Let's begin with a glutamate. It sits on a helix of our target, the methyltransferase type 11 domain-containing protein from a Candidatus Acetothermia bacterium, with basic residues close by and a hydrophobic patch further along. Facing it is a nanobody of 113 residues.

The target sequence: MSYYGRASARLYSLLIDPLLRKLRERITSLCIAEGVTAALDIACATGAQCRSLHSAGIRSTGIDLAPEMIAAARRISPPEIEYLIGSALELPFPDGTFPGAILSLCLHEHPFIEQDRMVAEAVRVTRPGGAVIVAEYSPPRRPRPEWWLINAIERVAGKEHFRNFRKFVRAGGIVRFEPLLPSIGRRVPIFGGGVTILVARVPKRAA

The starting nanobody: DVQLVESGGGLVQPGGSLRLSCAASESNFSRYFMAWYRQGPGEQRELVAVISSDGITFYADSVKGRFTISRDNAKNMVYLLMSNLRPEDTAVYYCNRPNRGPWGQGTQVTVSS

In silico complex, binder last:
């Protein structure tokens, strides 16, 4: 975890894990609603999203660049969940491999050109008719208490993390990805609108 | 082996309310997402509501604001409180874990004037 010290990483986990649990379970419910039976979680960290999917009967695969995160994910996850070390900038899967692909709160930590490439890769590995799910910060028109809590949490996460967060938010947050996604069928606000989940559907082949 | 028994259906007038119940026999019930589905005449089974192990809920757009899913992990029960029922809510309602067969018998809900 090159962006956090060990003390900062522990504090970050304690402060935001209950919020992340709500987000993870909402994403899983959306996968159920979209008929997703298997999904890739991109930048999966220690596999919490993958475990949520697994508890809903969805076959899950996680990928993360950090070997330490993948090692932890394997230790604490059921053996049915597959974990790989790899880059979200060049996913090691053929086109159309997964019924669903998830990018949750991972894009804002990257330069904009990398964010665009990560979204393109998520779309590429999702099968025709499949779902791409993106969850990211969305600055609300009228700030609510949840938004200020998000700001406080991101500030505590460290200087570089907060700078990337602020830069991402100034650029419009999740709205920046809408032109990069195929047909968006759902826009689901959470945490008072401070985070939005986009559910996009990859087109089926033309008849 | 898990058995799921749905109950509480019946005939109701438009605008009425019903509470459906689902009894599960599984000892690890509290670890799983649970869902209500429905199937109208000649239609495919569709998702109605989902509840996570921690009680986080999701609803189909057609029922949002009218239906409430809940669970009682101590009793291994899932509930669906249906309010402001409409004729298009007429269906057999099923409770299950997502992405799991086989299905139970379901419980019939009929909304007619």
């Amino acid at each position: 975890m090159s962006y956090y010290g060990r003390a900062s990483a522990r504090l970050y986990s304690l402060l935001i894990d209950p919020l992340l649990r709500k987000l993870r379970e909402r994403i899983t419910s959306l996968c159920i609603a979209e008929g997703v039976t298997a999904a890739l979680d991109i930048a999966c960290a220690t596999g919490a999203q993958c475990r949520s999917l697994h508890s809903a009967g969805i076959r899950s695969t996680g990928i993360d660049l950090a070997p330490e995160m993948i090692a932890a994910a394997r230790r604490i996850s059921p053996p049915e969940i597959e974990y790989l070390i790899g880059s979200a900038l060049e996913l090691p899967f053929p086109d159309g491999t997964f019924p669903g692909a998830i990018l949750s709160l991972c894009l804002h930590e990257h330069p904009f050109i990398e964010q665009d490439r990560m979204v393109a890769e998520a779309v590429r590995v999702t099968r025709p008719g499949g779902a791409v799910i993106v969850a990211e910060y969305s600055p609300p028109r009228r700030p609510r208490p949840e938004w200020w809590l998000i700001n406080a949490i991101e500030r505590v996460a460290g200087k570089e993390h907060f700078r990337n967060f602020r830069k991402f938010v100034r650029a419009g947050g999740i709205v920046r990805f809408e032109p990069l996604l195929p047909s968006i069928g759902r826009r689901v606000p959470i945490f008072g609108g401070g985070v939005t989940i986009l559910v996009a559907r990859v087109p089926k082949r033309a008849a | 082996d898990v058995q799921l028994v749905e109950s509480g259906g019946g005939l109701v007038q438009p605008g009425g309310s019903l509470r459906l119940s689902c009894a599960a026999s599984e000892s690890n019930f509290s670890r799983y997402f649970m869902a209500w589905y429905r199937q109208g005449p000649g239609e495919q089974r569709e998702l109605v509501a989902v509840i996570s192990s921690d009680g986080i809920t999701f609803y189909a757009d057609s029922v949002k604001g009218r239906f409430t899913i809940s669970r009682d992990n101590a009793k291994n029960m899932v509930y669906l409180l249906m309010s402001n029922l409409r004729p298009e809510d007429t269906a057999v309602y099923y409770c299950n874990r997502p992405n799991r067969g086989p299905w139970g018998q379901g419980t019939q809900v009929t909304v007619s004037s």

We number sequentially along each chain, without an antibody numbering scheme, which makes that glutamate the target's Glu25. Every structure here, and the effect of every substitution, is computed rather than measured. Each mutant is made from the best design so far, the working design, and compared with it.

We start in the binder's CDR2 with Ser52→Arg. The serine rests against the target's Glu25 and hydrogen-bonds to it. The predicted change in binding is a large decrease, and no reliable bound arrangement emerges. Arginine complements glutamate in charge, but it is probably too long for this space. We keep the serine.

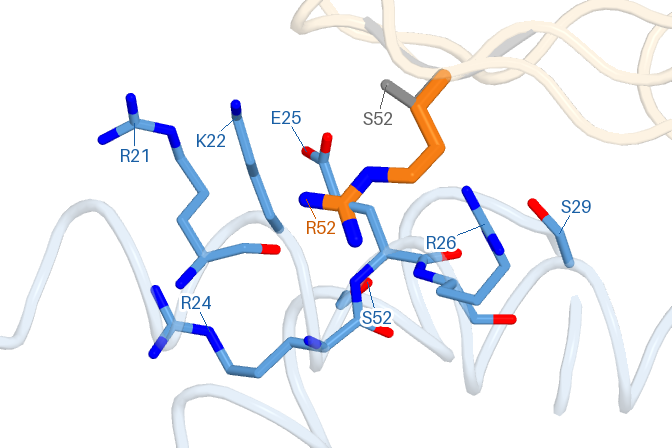
Ser52→Arg overlaid on the earlier design's pose near the target's Arg21, Glu25 and Ser29, with the old side chain gray, the new one orange and target residues blue. These views use one predicted model apiece and draw its polar contacts as dashes; the discussion ignores those that don't recur across predictions.

In the same loop, take Ile56→Asn. The isoleucine lies against the target's Lys22 and Glu25. With this substitution, the binder is predicted to bind far better than the working design. Asparagine hydrogen-bonds to Glu25, and a polar side chain likely suits these charged neighbours better than a hydrocarbon does. Asn56 is carried forward.

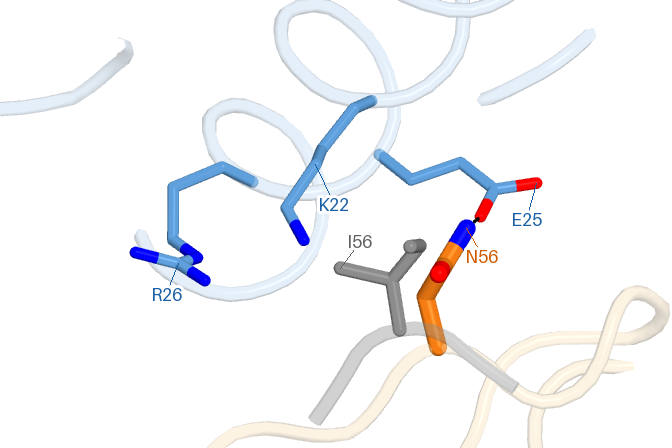
Ile56→Asn beside the target's Lys22, Glu25 and Arg26.

Over in CDR1, we have Phe33→Pro. The ring touches the target's Glu25, Thr28, Ile32, Ser55 and Ala56, while its backbone hydrogen-bonds to that of Ser55. The modelled complex appears far less stable, with no trustworthy placement of the binder. Proline removes the ring, lacks an amide hydrogen and constrains the backbone, and any of these could matter. Phe33 stays.

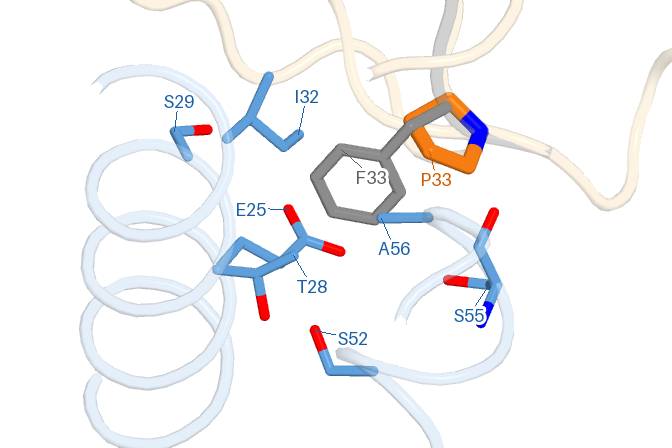
Phe33→Pro overlaid on the earlier design's pose, with the target's Glu25, Thr28, Ile32, Ser55 and Ala56.

Next door is Tyr32→Trp, where the tyrosine only grazes the target's Ser55. Here predicted binding increases. Tryptophan lies against both His54 and Ser55 of the target, and the binder's Arg31 gains a backbone hydrogen bond to Ser55. The larger ring seems to reach surface that tyrosine leaves uncovered. Trp32 joins the working design.

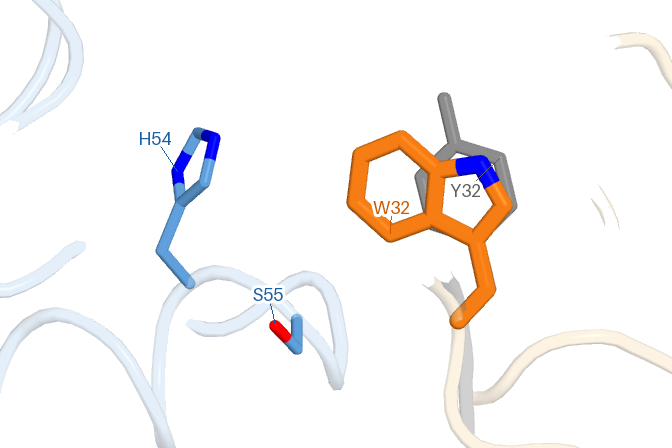
Tyr32→Trp with the target's His54 and Ser55.

Now Asn56→Val, replacing the asparagine that hydrogen-bonds to the target's Glu25. This mutant is expected to bind less well than the working design. Valine touches Glu25 but cannot hydrogen-bond through its side chain. Like the original isoleucine, it presumably makes a poor neighbour for a charge, so we retain asparagine.

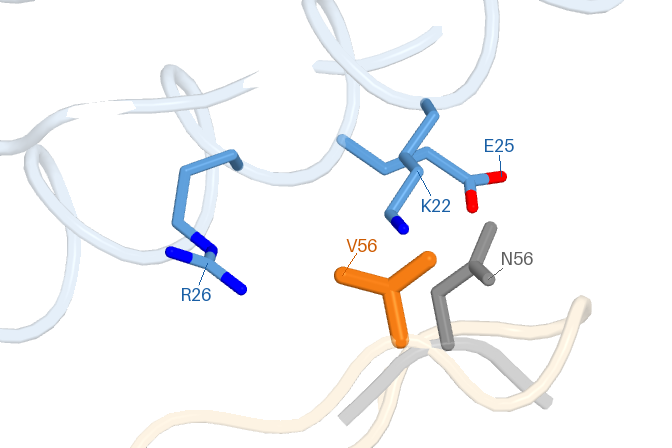
Asn56→Val near the target's Lys22, Glu25 and Arg26.

Consider Asp54→Ile in CDR2. The aspartate forms a salt bridge with the target's Arg21, but also sits near the like charge of Glu25. Carrying isoleucine, the complex appears much less stable in the model. The new side chain presses against both charged residues, likely shielding them from water while offering no polar partner. We set it aside.

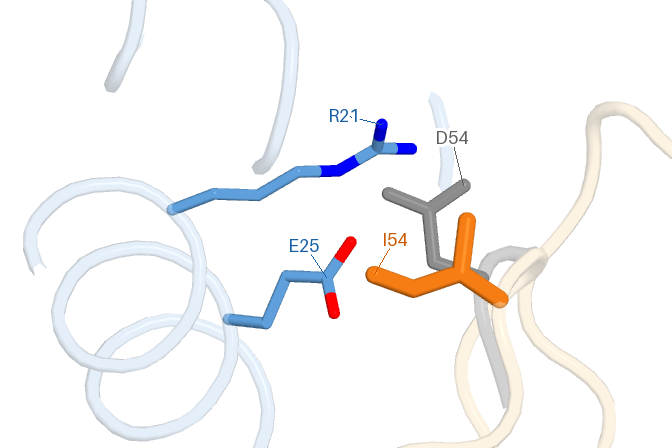
Asp54→Ile with the target's Arg21 and Glu25.

Further along comes Phe58→Asn. In the working design, this ring lies across the target's Arg26, Ser29, Leu30 and Ala33. The prediction is a large drop in binding. Asparagine hydrogen-bonds to Arg26 and Ser29 but loses Leu30 and Ala33. The new bonds apparently cannot repay the lost hydrophobic contact, and Phe58 remains.

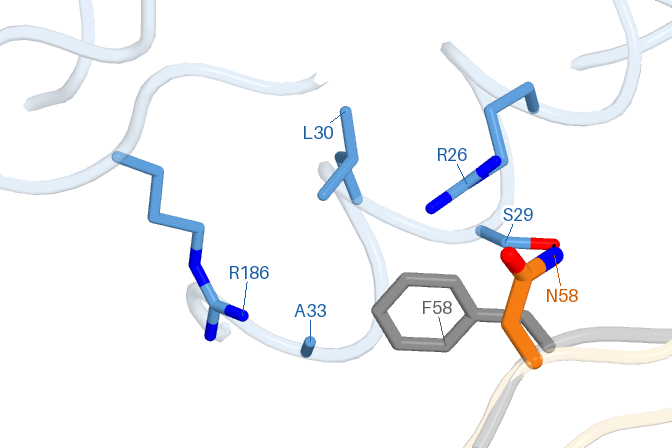
Phe58→Asn against the target's Arg26, Ser29, Leu30 and Ala33.

With Asn56→Glu, we again replace a hydrogen-bonding partner of the target's Glu25. The binder's predicted affinity is essentially unchanged. Glutamate touches Lys22 and Glu25 without that bond, and the nearby lysine may offset the repulsion between the acids. So polarity may matter more here than one particular bond. Asn56 keeps its place.

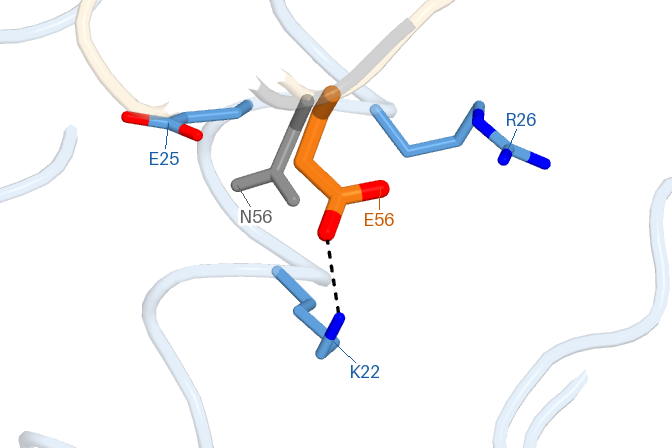
Asn56→Glu beside the target's Lys22, Glu25 and Arg26.

Now to Ser52→Asn, at the binder serine that touches and hydrogen-bonds to the target's Glu25. The computed complex looks far less stable, and its arrangement is uncertain. Asparagine can donate hydrogen bonds too, so the trouble may be its extra bulk or different geometry. The serine stays.

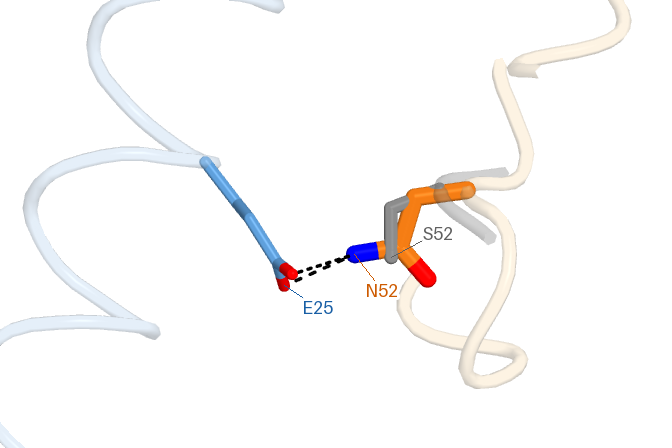
Ser52→Asn with the target's Glu25.

Then we have Phe58→Ile, replacing the ring that spans the target's helix from Arg26 to Ala33. Predicted binding falls steeply, and the model finds no convincing way to seat the binder. Hydrophobicity alone seems insufficient, perhaps because a branched chain cannot cover what a flat ring does. We keep Phe58.

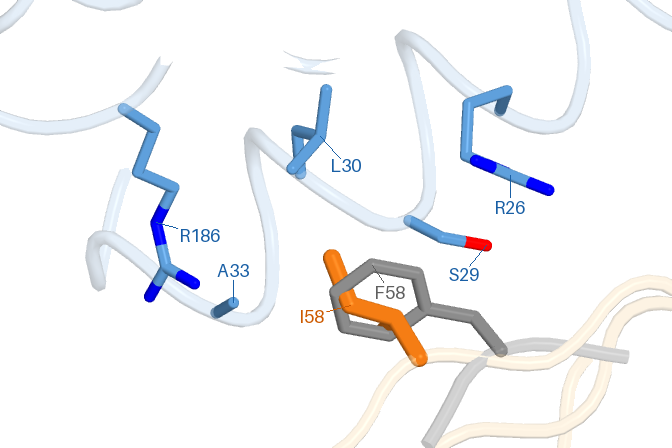
Phe58→Ile near the target's Arg26, Ser29, Leu30 and Ala33.

Take Asp54→Ser, at the aspartate poised between attraction to the target's Arg21 and repulsion from Glu25. This binder is predicted to improve on the working design. Serine gives up the salt bridge and hydrogen-bonds to Glu25. Unlike isoleucine, it removes the charge while remaining small and polar, which probably explains the difference. Ser54 is carried forward.

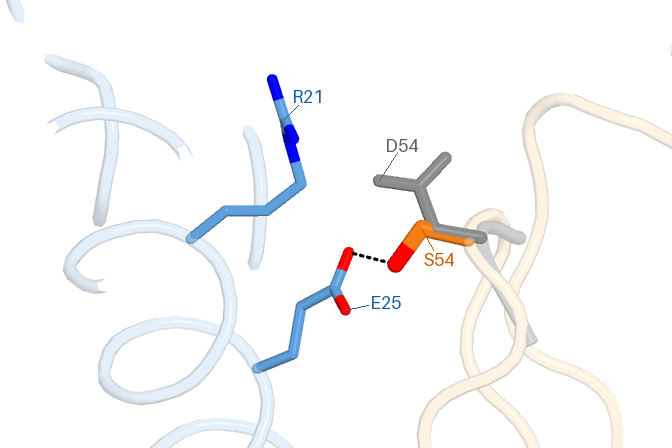
Asp54→Ser with the target's Arg21 and Glu25.

Two residues back is Ser52→Phe, replacing a hydroxyl bonded to the target's Glu25. The predicted complex appears much less stable and has no dependable geometry. Charged, polar and aromatic replacements have now fared alike, and all are larger than serine, which suggests a tight space. Serine remains.

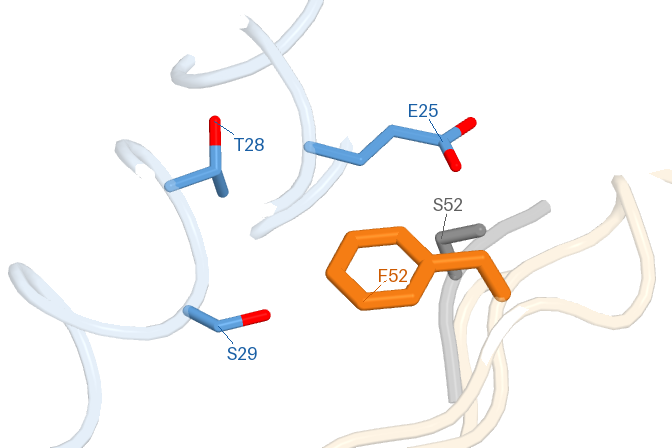
Ser52→Phe near the target's Glu25, Thr28 and Ser29.

We move to CDR3 for Pro98→Ser. The proline sits against the target's Ile32. The computed effect on binding is a large decrease. Serine just brushes the target's Ala56 and the binder shifts, so that Trp32 loses His54 and Ser55, and the binder's Asn99 loses its hydrogen bond to the Ala56 backbone. Proline plausibly both covers Ile32 and braces the loop, and we retain it.

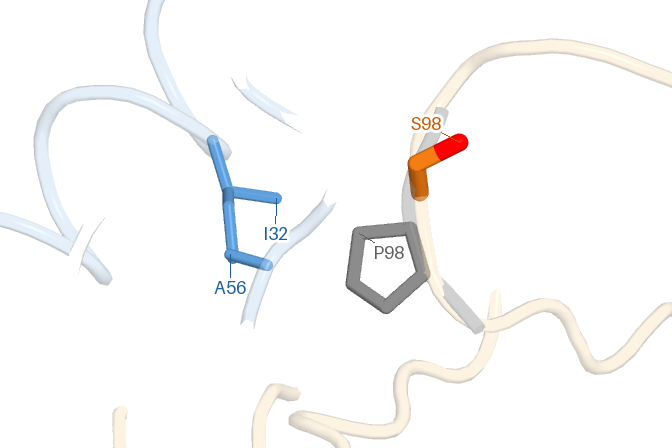
Pro98→Ser with the target's Ile32 and Ala56.

Back in CDR1 comes Arg31→Tyr. The arginine's link to the target is a backbone hydrogen bond with Ser55. Carrying tyrosine, the binder is expected to bind better than the working design. Tyrosine hydrogen-bonds to the target's His54 and rests against His54 and Ser55, so a ring with a polar tip seems well matched to this spot. We adopt Tyr31.

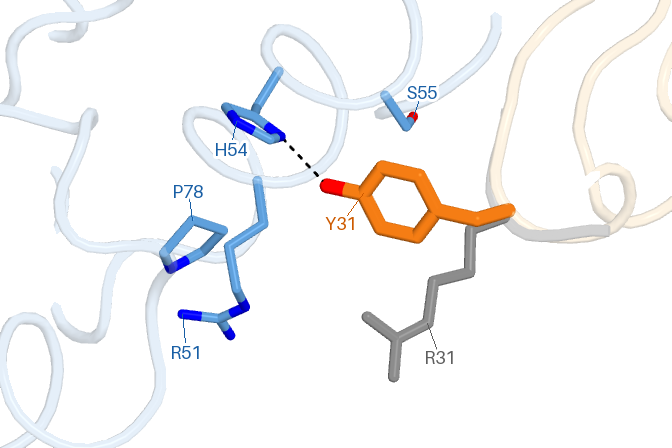
Arg31→Tyr among the target's Arg51, His54, Ser55 and Pro78.

Beside it, we try Trp32→Gln, where tryptophan also leans on the target's His54 and Ser55. The modelled complex appears far less stable. Glutamine scarcely reaches Ser55, and the binder's Tyr31 loses its contacts with both target residues, hydrogen bond included. The large ring probably helps position its neighbour, so Trp32 stays.

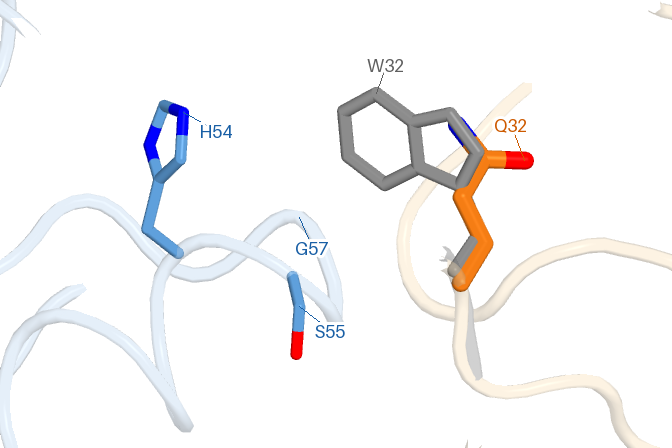
Trp32→Gln with the target's His54, Ser55 and Gly57.

Now Phe33→Val, at the ring that bridges two target helices, from Glu25, Thr28 and Ile32 across to Ser55 and Ala56. Predicted binding decreases. Valine keeps the backbone hydrogen bond to Ser55 and still touches Ser55 and Ala56, but loses the other three. It appears too short to span the gap, and we keep phenylalanine.

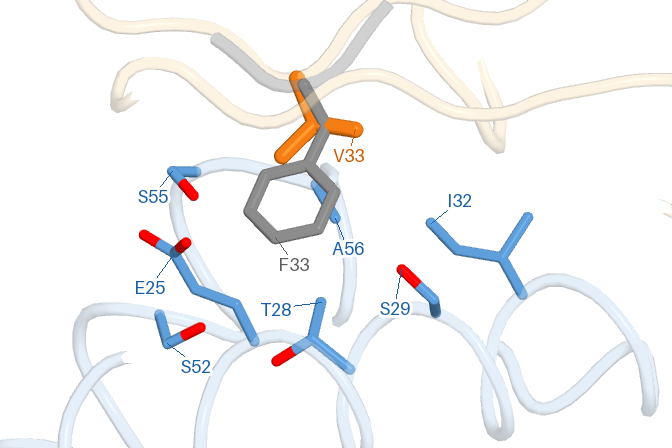
Phe33→Val among the target's Glu25, Thr28, Ile32, Ser55 and Ala56.

Consider also Phe33→Tyr, at that same bridging ring. The binder is predicted to bind about as well as the working design. Tyrosine preserves the contacts and the backbone bond, and adds a hydrogen bond to the target's own Ser52. The ring seems to be what matters, since the extra bond brings no evident gain. Phe33 is retained.

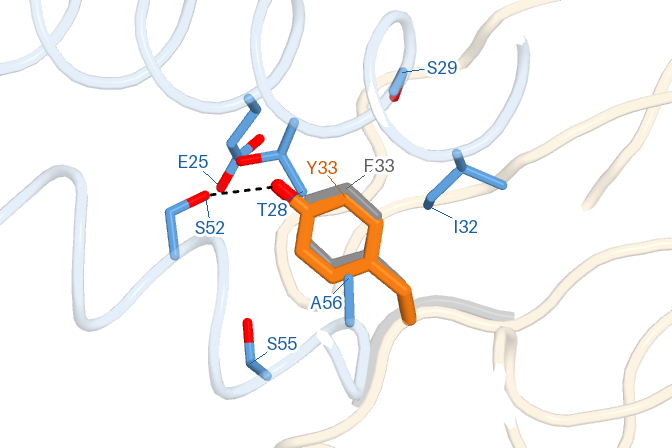
Phe33→Tyr among the target's Glu25, Thr28, Ile32, Ser52, Ser55 and Ala56.

That leaves Arg31→Tyr + Tyr32→Trp + Asp54→Ser + Ile56→Asn as the best design overall. Its interface is modelled with confidence, and it is predicted to bind far better than the starting nanobody.

The final sequence: DVQLVESGGGLVQPGGSLRLSCAASESNFSYWFMAWYRQGPGEQRELVAVISSSGNTFYADSVKGRFTISRDNAKNMVYLLMSNLRPEDTAVYYCNRPNRGPWGQGTQVTVSS

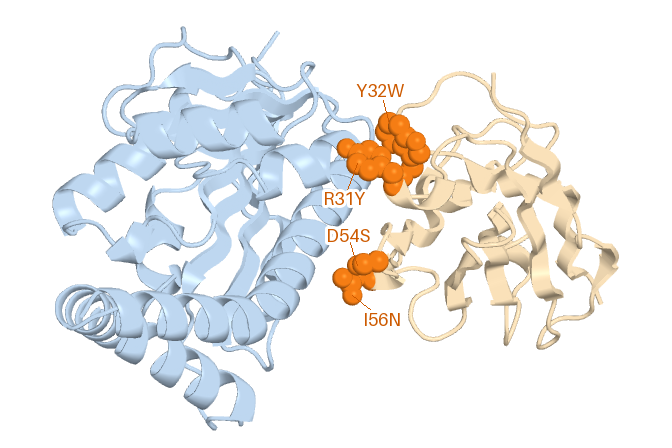
The whole final complex, with the target pale blue, the binder pale orange and the side chains that differ from the start as orange spheres.

So what does this target want? Around its Glu25, the predictions favor small, neutral hydrogen-bond donors, namely the binder's Ser52, Ser54 and Asn56. They argue against anything larger than serine at 52, and against branched hydrocarbons at 54 and 56. An acid is tolerated at 56, but at 54 serine is preferred even at the price of a salt bridge.

Elsewhere, the predictions favor rings. The target's His54 and Ser55 suit the binder's Tyr31 and Trp32. Position 33 needs phenylalanine or tyrosine to bridge the helices, and Phe58 covers the target's Leu30 and Ala33. Pro98 sits on the target's Ile32, alongside the binder's Leu47 and Val50, which go untested here. What the predictions tell us to avoid is trading these rings for smaller or more flexible side chains, even when the trade offers new hydrogen bonds.